Interviewer: The target is a GYD domain-containing protein, with this sequence: MKYVLLGNLSPEWASKQSERIGKAKAKLDKLGIKVESIHYTQGYYDFVDIVDAPNEQAMLAFSVWYATQGLGRVQSMPAFDAESFEAAVKDATG

The starting minibinder is: HLTEEEQVQQLIDDEEDKFLAQSARAQKKMKRKLKKTKSKKKRRKIERAYRKESRKLAKVYKKNMDKLLDELKAARARAAAKSGGKGKKN

Computed backbone of the complex, before any changes:
């Protein structure tokens, strides 16, 4: 299932990009979460990721773990493909 | 052999493993029930029961992890005061 991740980096880890990415990657692998894209952003959020996770519980576990490590905060949103979204709109209007 | 921080990290890992195992079992149970049921009304009831169970599991998990986060912060603060103060206080 696809998720959009919105995150904020802890000031302590913002300058330790290689180490931070390594810790996060190892955890994502353990949880079975595949990263499709990573973008660093300007504004309230520091990064936006598109990931594929086995279930919402794996996403919750990652978000909680991220906070426990002091890396920052991660918010996750289930993402629906255009086909699923269009189908829901058609049903509502049809 | 484990430092205070490493001991708390192990507890965090254990709690996560427990949560994922409980969640996998709940999901498998829901999927089995859904395979046996074609009624739209009964399927909604099964899904609702799963969401309720999942919320309970997540609530307990978050509560336990909040406590472990406090312990980890305390362990890190003690370790930083002992070994890291030179580099961070300059």

Designer: The structures and effects discussed here are a model's predictions, plausible but not verified by measurement.

Interviewer: What does S23Q+Y61L+L69M do to the binder?

Designer: It is predicted to be strongly deleterious. In the parent sequence, S23 on helix 1 rests against target Q57, while on helix 2, Y61 covers target L60 and V64, and L69 meets target T68. The mutant cannot be placed reliably. Losing the broad tyrosine ring may matter, but the swaps aren't separated.

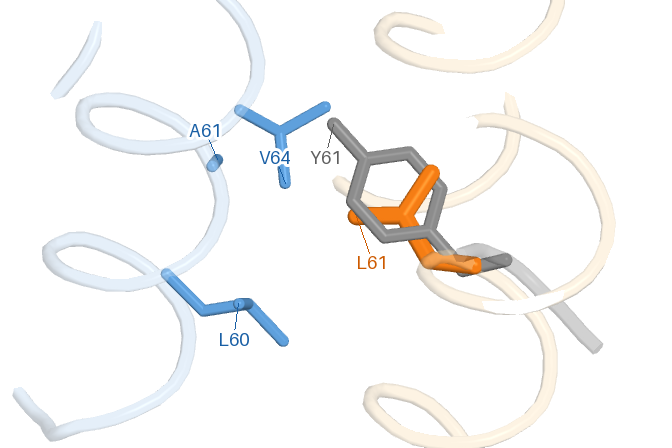
Binder Y61L near target L60, A61 and V64, with the old side chain gray, the new one orange and target residues blue. Each close-up shows one of several predicted models, with close polar atoms joined by dashes; the text counts only contacts that most of the models share.

Interviewer: What about S54N+M65Y?

Designer: That pair is predicted to weaken binding greatly. On helix 2, binder S54 only grazes target Q57, whereas M65 lies against target V64. No dependable complex emerges afterwards, perhaps because a rigid ring fits poorly where flexible methionine sits.

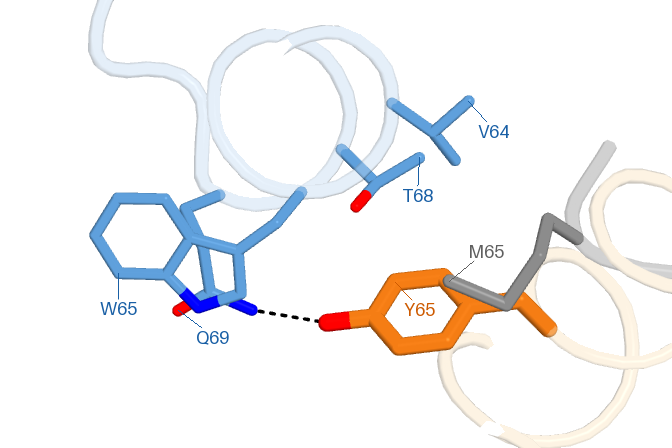
Binder M65Y beside target V64, W65, T68 and Q69.

Interviewer: And D66Y?

Designer: It is predicted to be beneficial, and joins the parent sequence. An acid on helix 2 becomes a neutral aromatic, but neither keeps in contact with the target, so the contacts don't explain the gain.

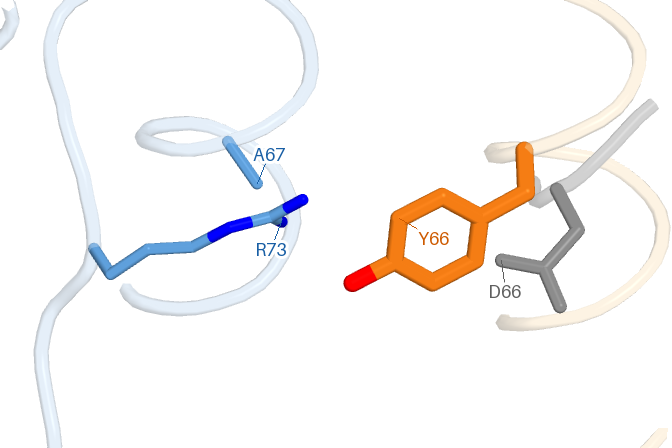
Binder D66Y with target A67 and R73.

Interviewer: How does E16Y fare?

Designer: Binding is predicted to weaken sharply. Binder E16, on helix 1, forms salt bridges with target K27 and K30 and leans on target A61. With tyrosine, the binder's placement is uncertain. The swap removes a charge and adds a bulky ring, which may be hard to accommodate here.

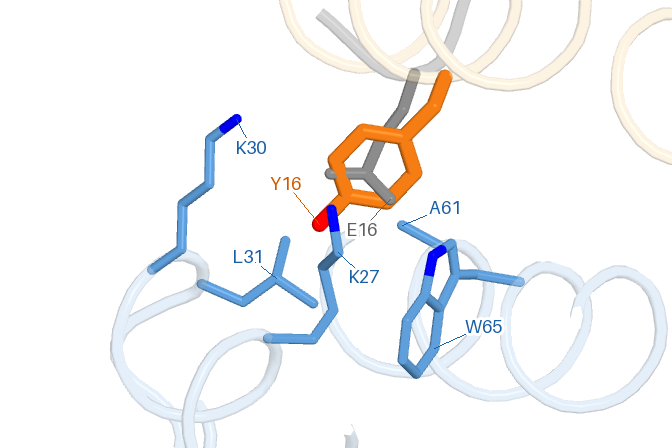
Binder E16Y among target K27, K30, L31, A61 and W65.

Interviewer: What happens with F19H+L20F+Y61Q?

Designer: This mutant is predicted to be highly deleterious. Binder F19 and L20, on helix 1, sit against target Q57, with F19 also reaching target L60; binder Y61 now covers target A61 and V64. The mutant has no trustworthy bound position. Trading aromatics for more polar side chains probably suits this largely nonpolar patch poorly.

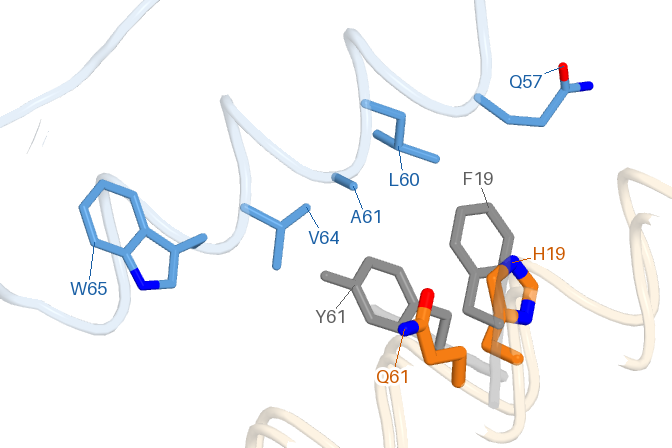
Binder Y61Q and F19H, overlaid on the earlier design's pose, near target Q57, L60, A61 and V64.

Interviewer: And Y61H alone?

Designer: It is predicted to weaken binding. Tyrosine's packing against target A61 and V64 gives way to an uncertain arrangement. Histidine is aromatic too, but smaller and more polar, suggesting that this position needs more than just any ring.

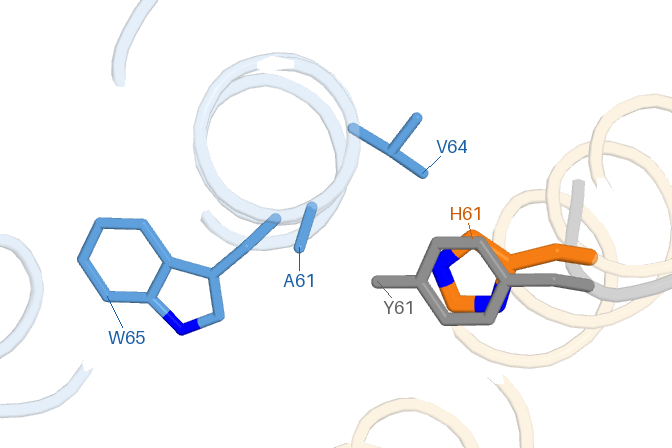
Binder Y61H beside target A61, V64 and W65.

Interviewer: What does L20Y+L69F give?

Designer: A large predicted weakening of binding. The binder's leucines meet target Q57 and T68 respectively, and with rings in their place it has no reliable fit. Crowding at either site is a possible cause.

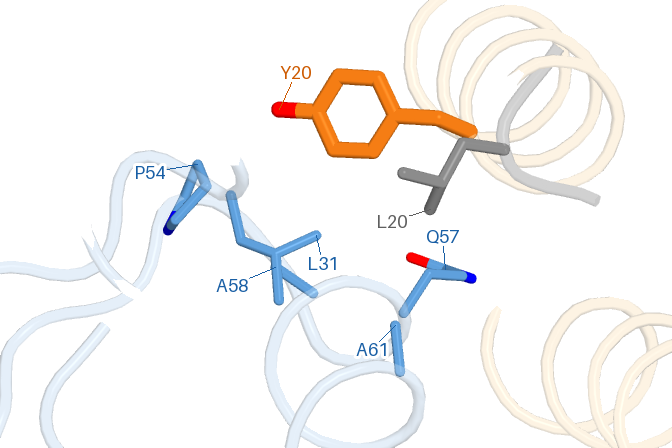
Binder L20Y near target L31, P54, Q57, A58 and A61.

Interviewer: How about I12V?

Designer: It is predicted to be strongly deleterious. Binder I12, on helix 1, only brushes target T68, yet the valine mutant cannot be positioned with confidence. Valine is just one carbon smaller, and so light a contact doesn't account for the result.

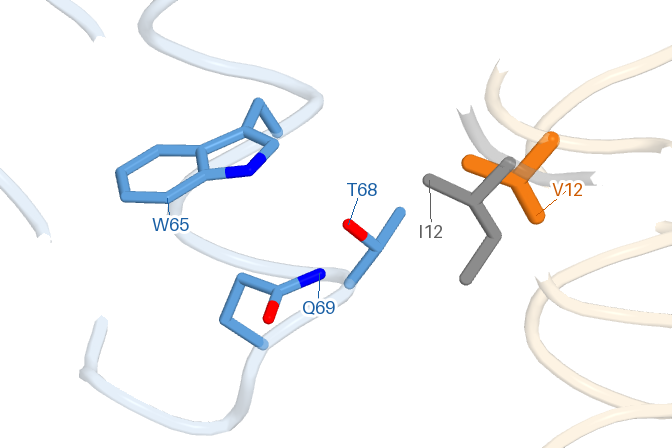
Binder I12V beside target W65, T68 and Q69.

Interviewer: What of E16D+S54L+Y61V?

Designer: Together they are predicted to weaken binding severely, leaving the complex ill defined. Aspartate keeps binder E16's charge but has less reach toward target K27 and K30. Leucine adds bulk near target Q57, and valine removes the ring over target A61 and V64. Given Y61H, that ring is a plausible contributor.

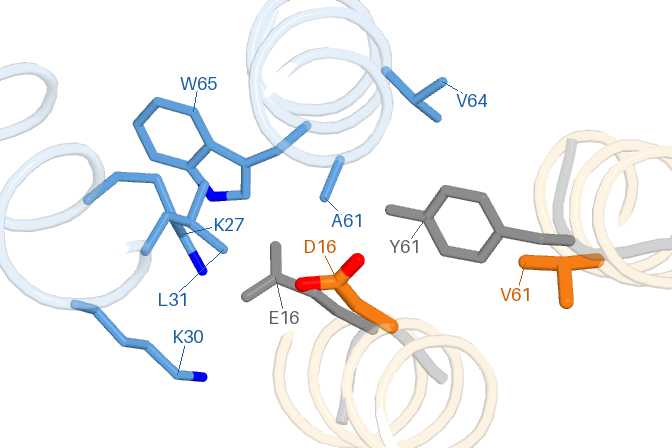
Binder E16D and Y61V, overlaid on the earlier design's pose, with target K27, K30, A61 and V64.

Interviewer: And Q9R+D13W?

Designer: The predicted effect is highly deleterious. On helix 1, binder Q9 hydrogen-bonds to target Q69, and D13 skims target K27. The mutant's contacts can't be read reliably. Both swaps add bulk and make this stretch more positive, which may be unwelcome near the target's lysine.

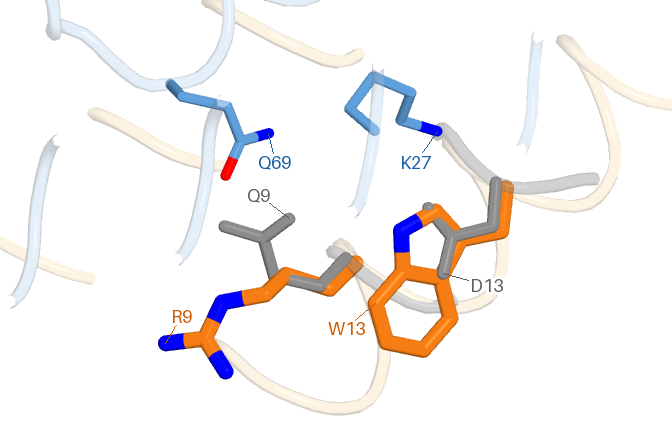
Binder Q9R and D13W, overlaid on the earlier design's pose, with target K27 and Q69.

Interviewer: What comes of F19Y+Y61I+R76T?

Designer: Binding is predicted to be much weaker, with no convincing bound arrangement. Binder F19 gains a hydroxyl by target Q57 and L60, Y61 loses its ring, and R76, on helix 2 and just within reach of target Q69, is shortened. Position 61 is again a suspect, though not isolated here.

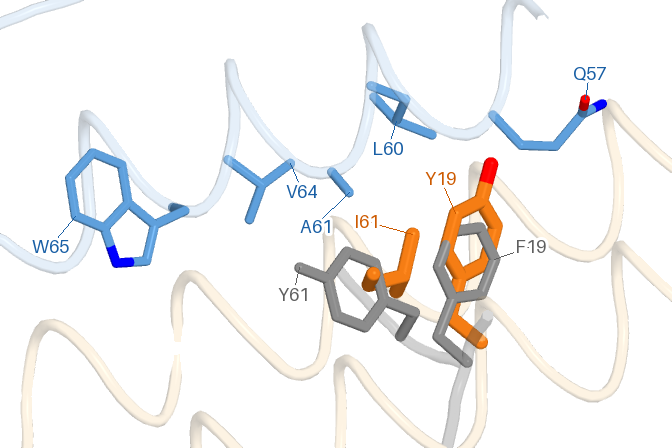
Binder F19Y and Y61I near target Q57, L60, A61 and V64.

Interviewer: How does Q9D+K62I+L69G compare?

Designer: It is predicted to be strongly beneficial, and becomes the parent sequence. Binder D9 keeps the hydrogen bond to target Q69. On helix 2, I62 grazes target L60 and V64 just as lysine does, while glycine gives up most of leucine's contact with target T68.

The new contacts lie elsewhere: binder D13 forms a salt bridge with target K27, binder L72 settles against target Q69, and binder R76 hydrogen-bonds to that residue's backbone. Removing leucine's bulk may let the helices reseat, but no single swap can take the credit.

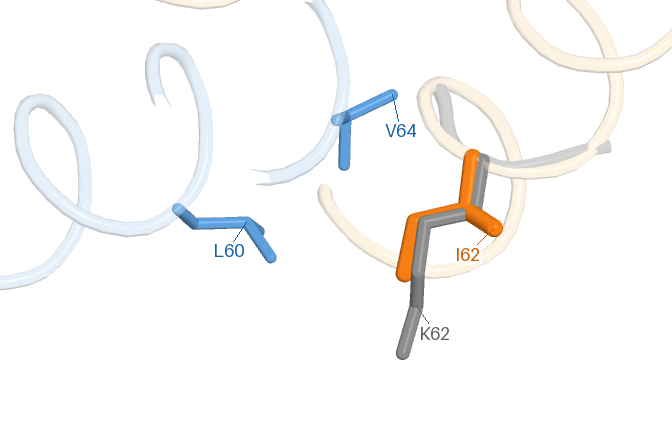
Binder K62I beside target L60 and V64.

Interviewer: What about I12M+A58Q?

Designer: That is predicted to be neutral, so it isn't kept. The longer side chains turn glancing contacts into packing, binder M12 on target T68 and binder Q58, in helix 2, on target L60. Binder D13 also pairs with target K30, and binder Y66 replaces M65 against target T68. Added contact need not improve a design.

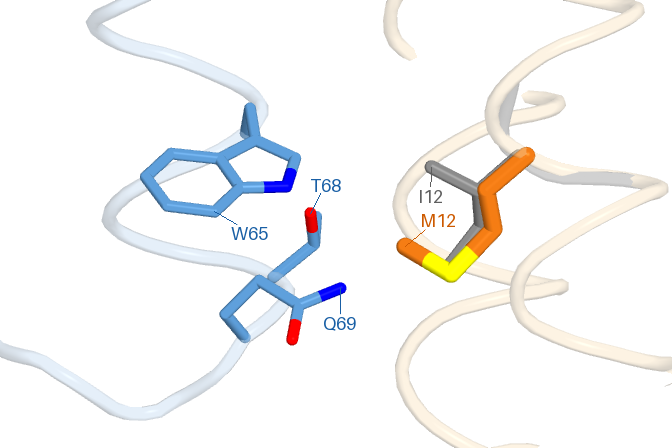
Binder I12M near target W65, T68 and Q69.

Interviewer: And K89R?

Designer: It is also predicted to be neutral, and the parent sequence stands. This position is in the binder's tail, where neither positive side chain has a lasting target contact.

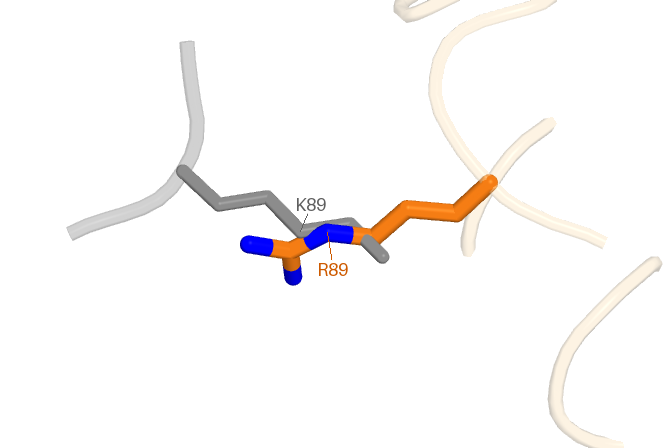
Binder K89R, with the old binder overlaid on the new pose and no target residue close enough to draw.

Interviewer: What does D9H+S54N+G69S do?

Designer: It is predicted to weaken binding. Binder H9 loses aspartate's hydrogen bond to target Q69, and N54, like serine, hardly meets target Q57. Binder S69 gains packing on target T68 and a hydrogen bond to its backbone. The loss at position 9 may outweigh that, or a side chain at 69 may itself be unfavorable.

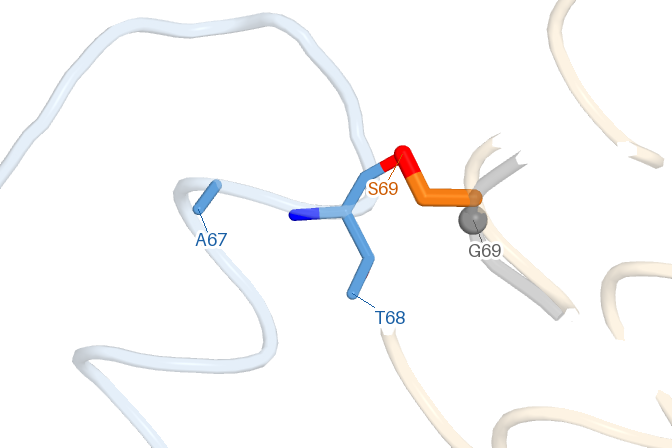
Binder G69S beside target A67 and T68.

Interviewer: How about D9Q+E16I?

Designer: This mutant is predicted to strengthen binding, and is the new parent sequence. Binder position 9 returns to glutamine, still hydrogen-bonded to target Q69. Binder I16 exchanges glutamate's salt bridges with target K27 and K30, and its packing on target K27 and L31, for packing on target W65. Binder Y61 also gains contact with target L60 and a hydrogen bond to the backbone of target A61. A compact hydrophobic side chain plausibly suits the tryptophan, although the swaps come together.

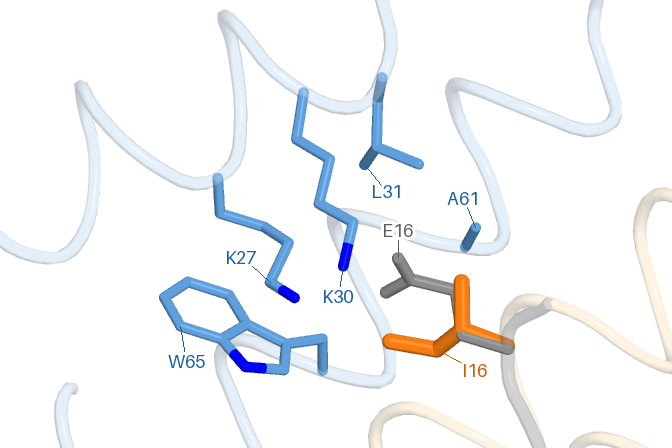
Binder E16I among target K27, K30, L31, A61 and W65.

Interviewer: What happens with I12V+F19Y?

Designer: The pair is predicted to be neutral and isn't carried forward. Binder V12, like isoleucine, brushes target W65, T68 and Q69, and binder Y19 preserves the packing on target Q57 and L60. Binder M65 adds a hydrogen bond from its backbone to target T68. Since I12V is predicted to be very costly in an earlier parent sequence, its effect seems to depend on the surrounding residues.

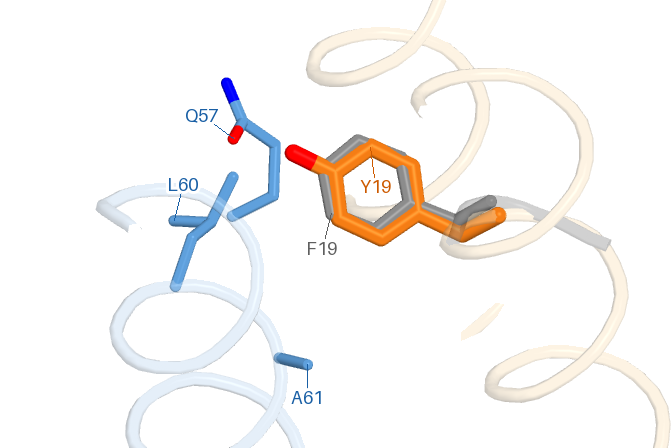
Binder F19Y near target Q57, L60 and A61.

Interviewer: And K88A?

Designer: Predicted binding is essentially unchanged, and the parent sequence stays. The swap removes a charge from the binder's tail, where neither residue steadily engages the target.

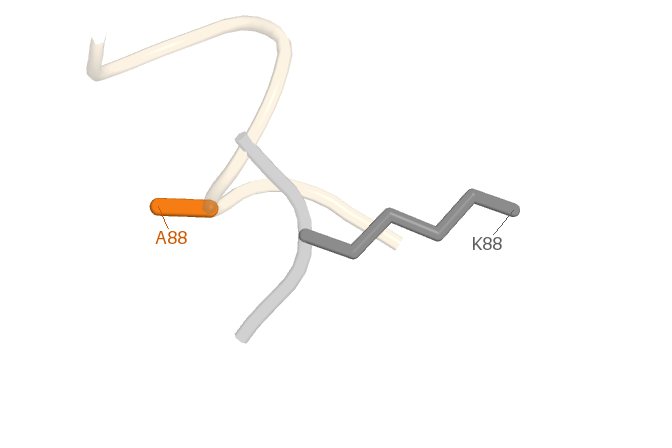
Binder K88A, with no target residue near enough to draw.

Interviewer: What does I12N+I16F give?

Designer: It is predicted to be deleterious. Binder N12 remains at the fringe of target W65, T68 and Q69. Binder F16 spreads beyond target W65 to K27, K30, L31 and A61, but binder F19 and Y61 lose their packing on target L60, as binder L20 does on target Q57. The ring may wedge the surfaces apart, consistent with E16Y, though the polar asparagine could contribute.

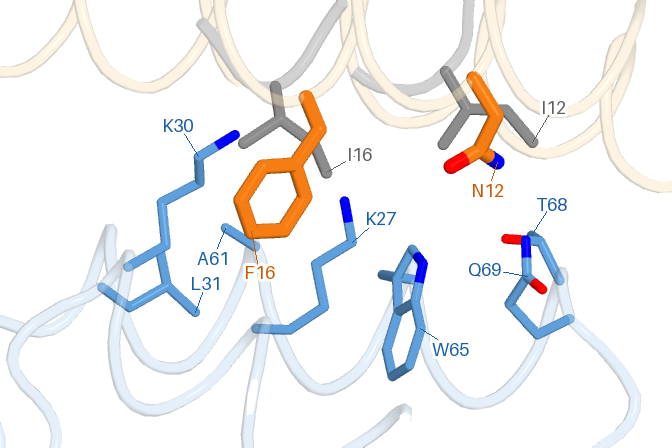
Binder I16F and I12N with target K27, K30, L31, A61, W65, T68 and Q69.

Interviewer: Which design is best overall?

Designer: The one carrying E16I+K62I+D66Y+L69G, which is predicted to bind far better than the start: HLTEEEQVQQLIDDEIDKFLAQSARAQKKMKRKLKKTKSKKKRRKIERAYRKESRKLAKVYIKNMYKLGDELKAARARAAAKSGGKGKKN

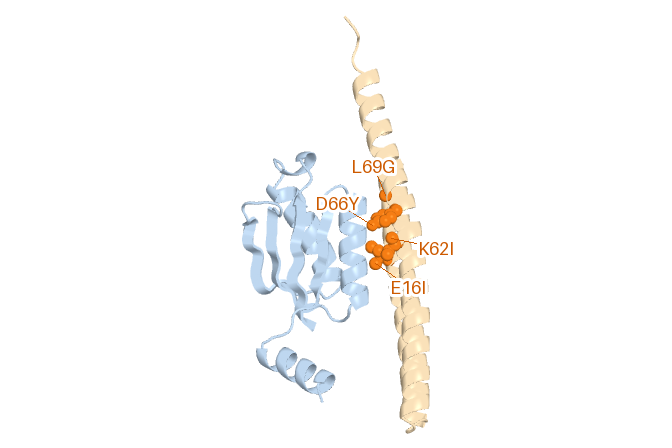
The final complex, with the target pale blue, the binder pale orange and side chains that differ from the start as orange spheres.

Interviewer: So what does this target want from a binder?

Designer: The predictions favor nonpolar cover along the target helix from Q57 to Q69. On the binder, that means tyrosine at 61 over target L60, A61 and V64, flexible methionine at 65 against target V64, W65 and T68, and compact isoleucine at 16 on target W65. A phenylalanine or tyrosine at binder 19 covers target Q57 and L60, supported at Q57 by binder L20 and S23.

Around that core, they favor binder D13 opposite target K27, and glutamine or aspartate at binder 9 to hydrogen-bond with target Q69, which binder L72 and R76 also engage. Binder I62 and G69 are favored only as part of a group, and Y66 without a clear contact explanation. The predictions argue against replacing binder Y61 or putting a bulky ring at 16 and, less certainly because those swaps come in combinations, against rings at 13, 20, 65 and 69.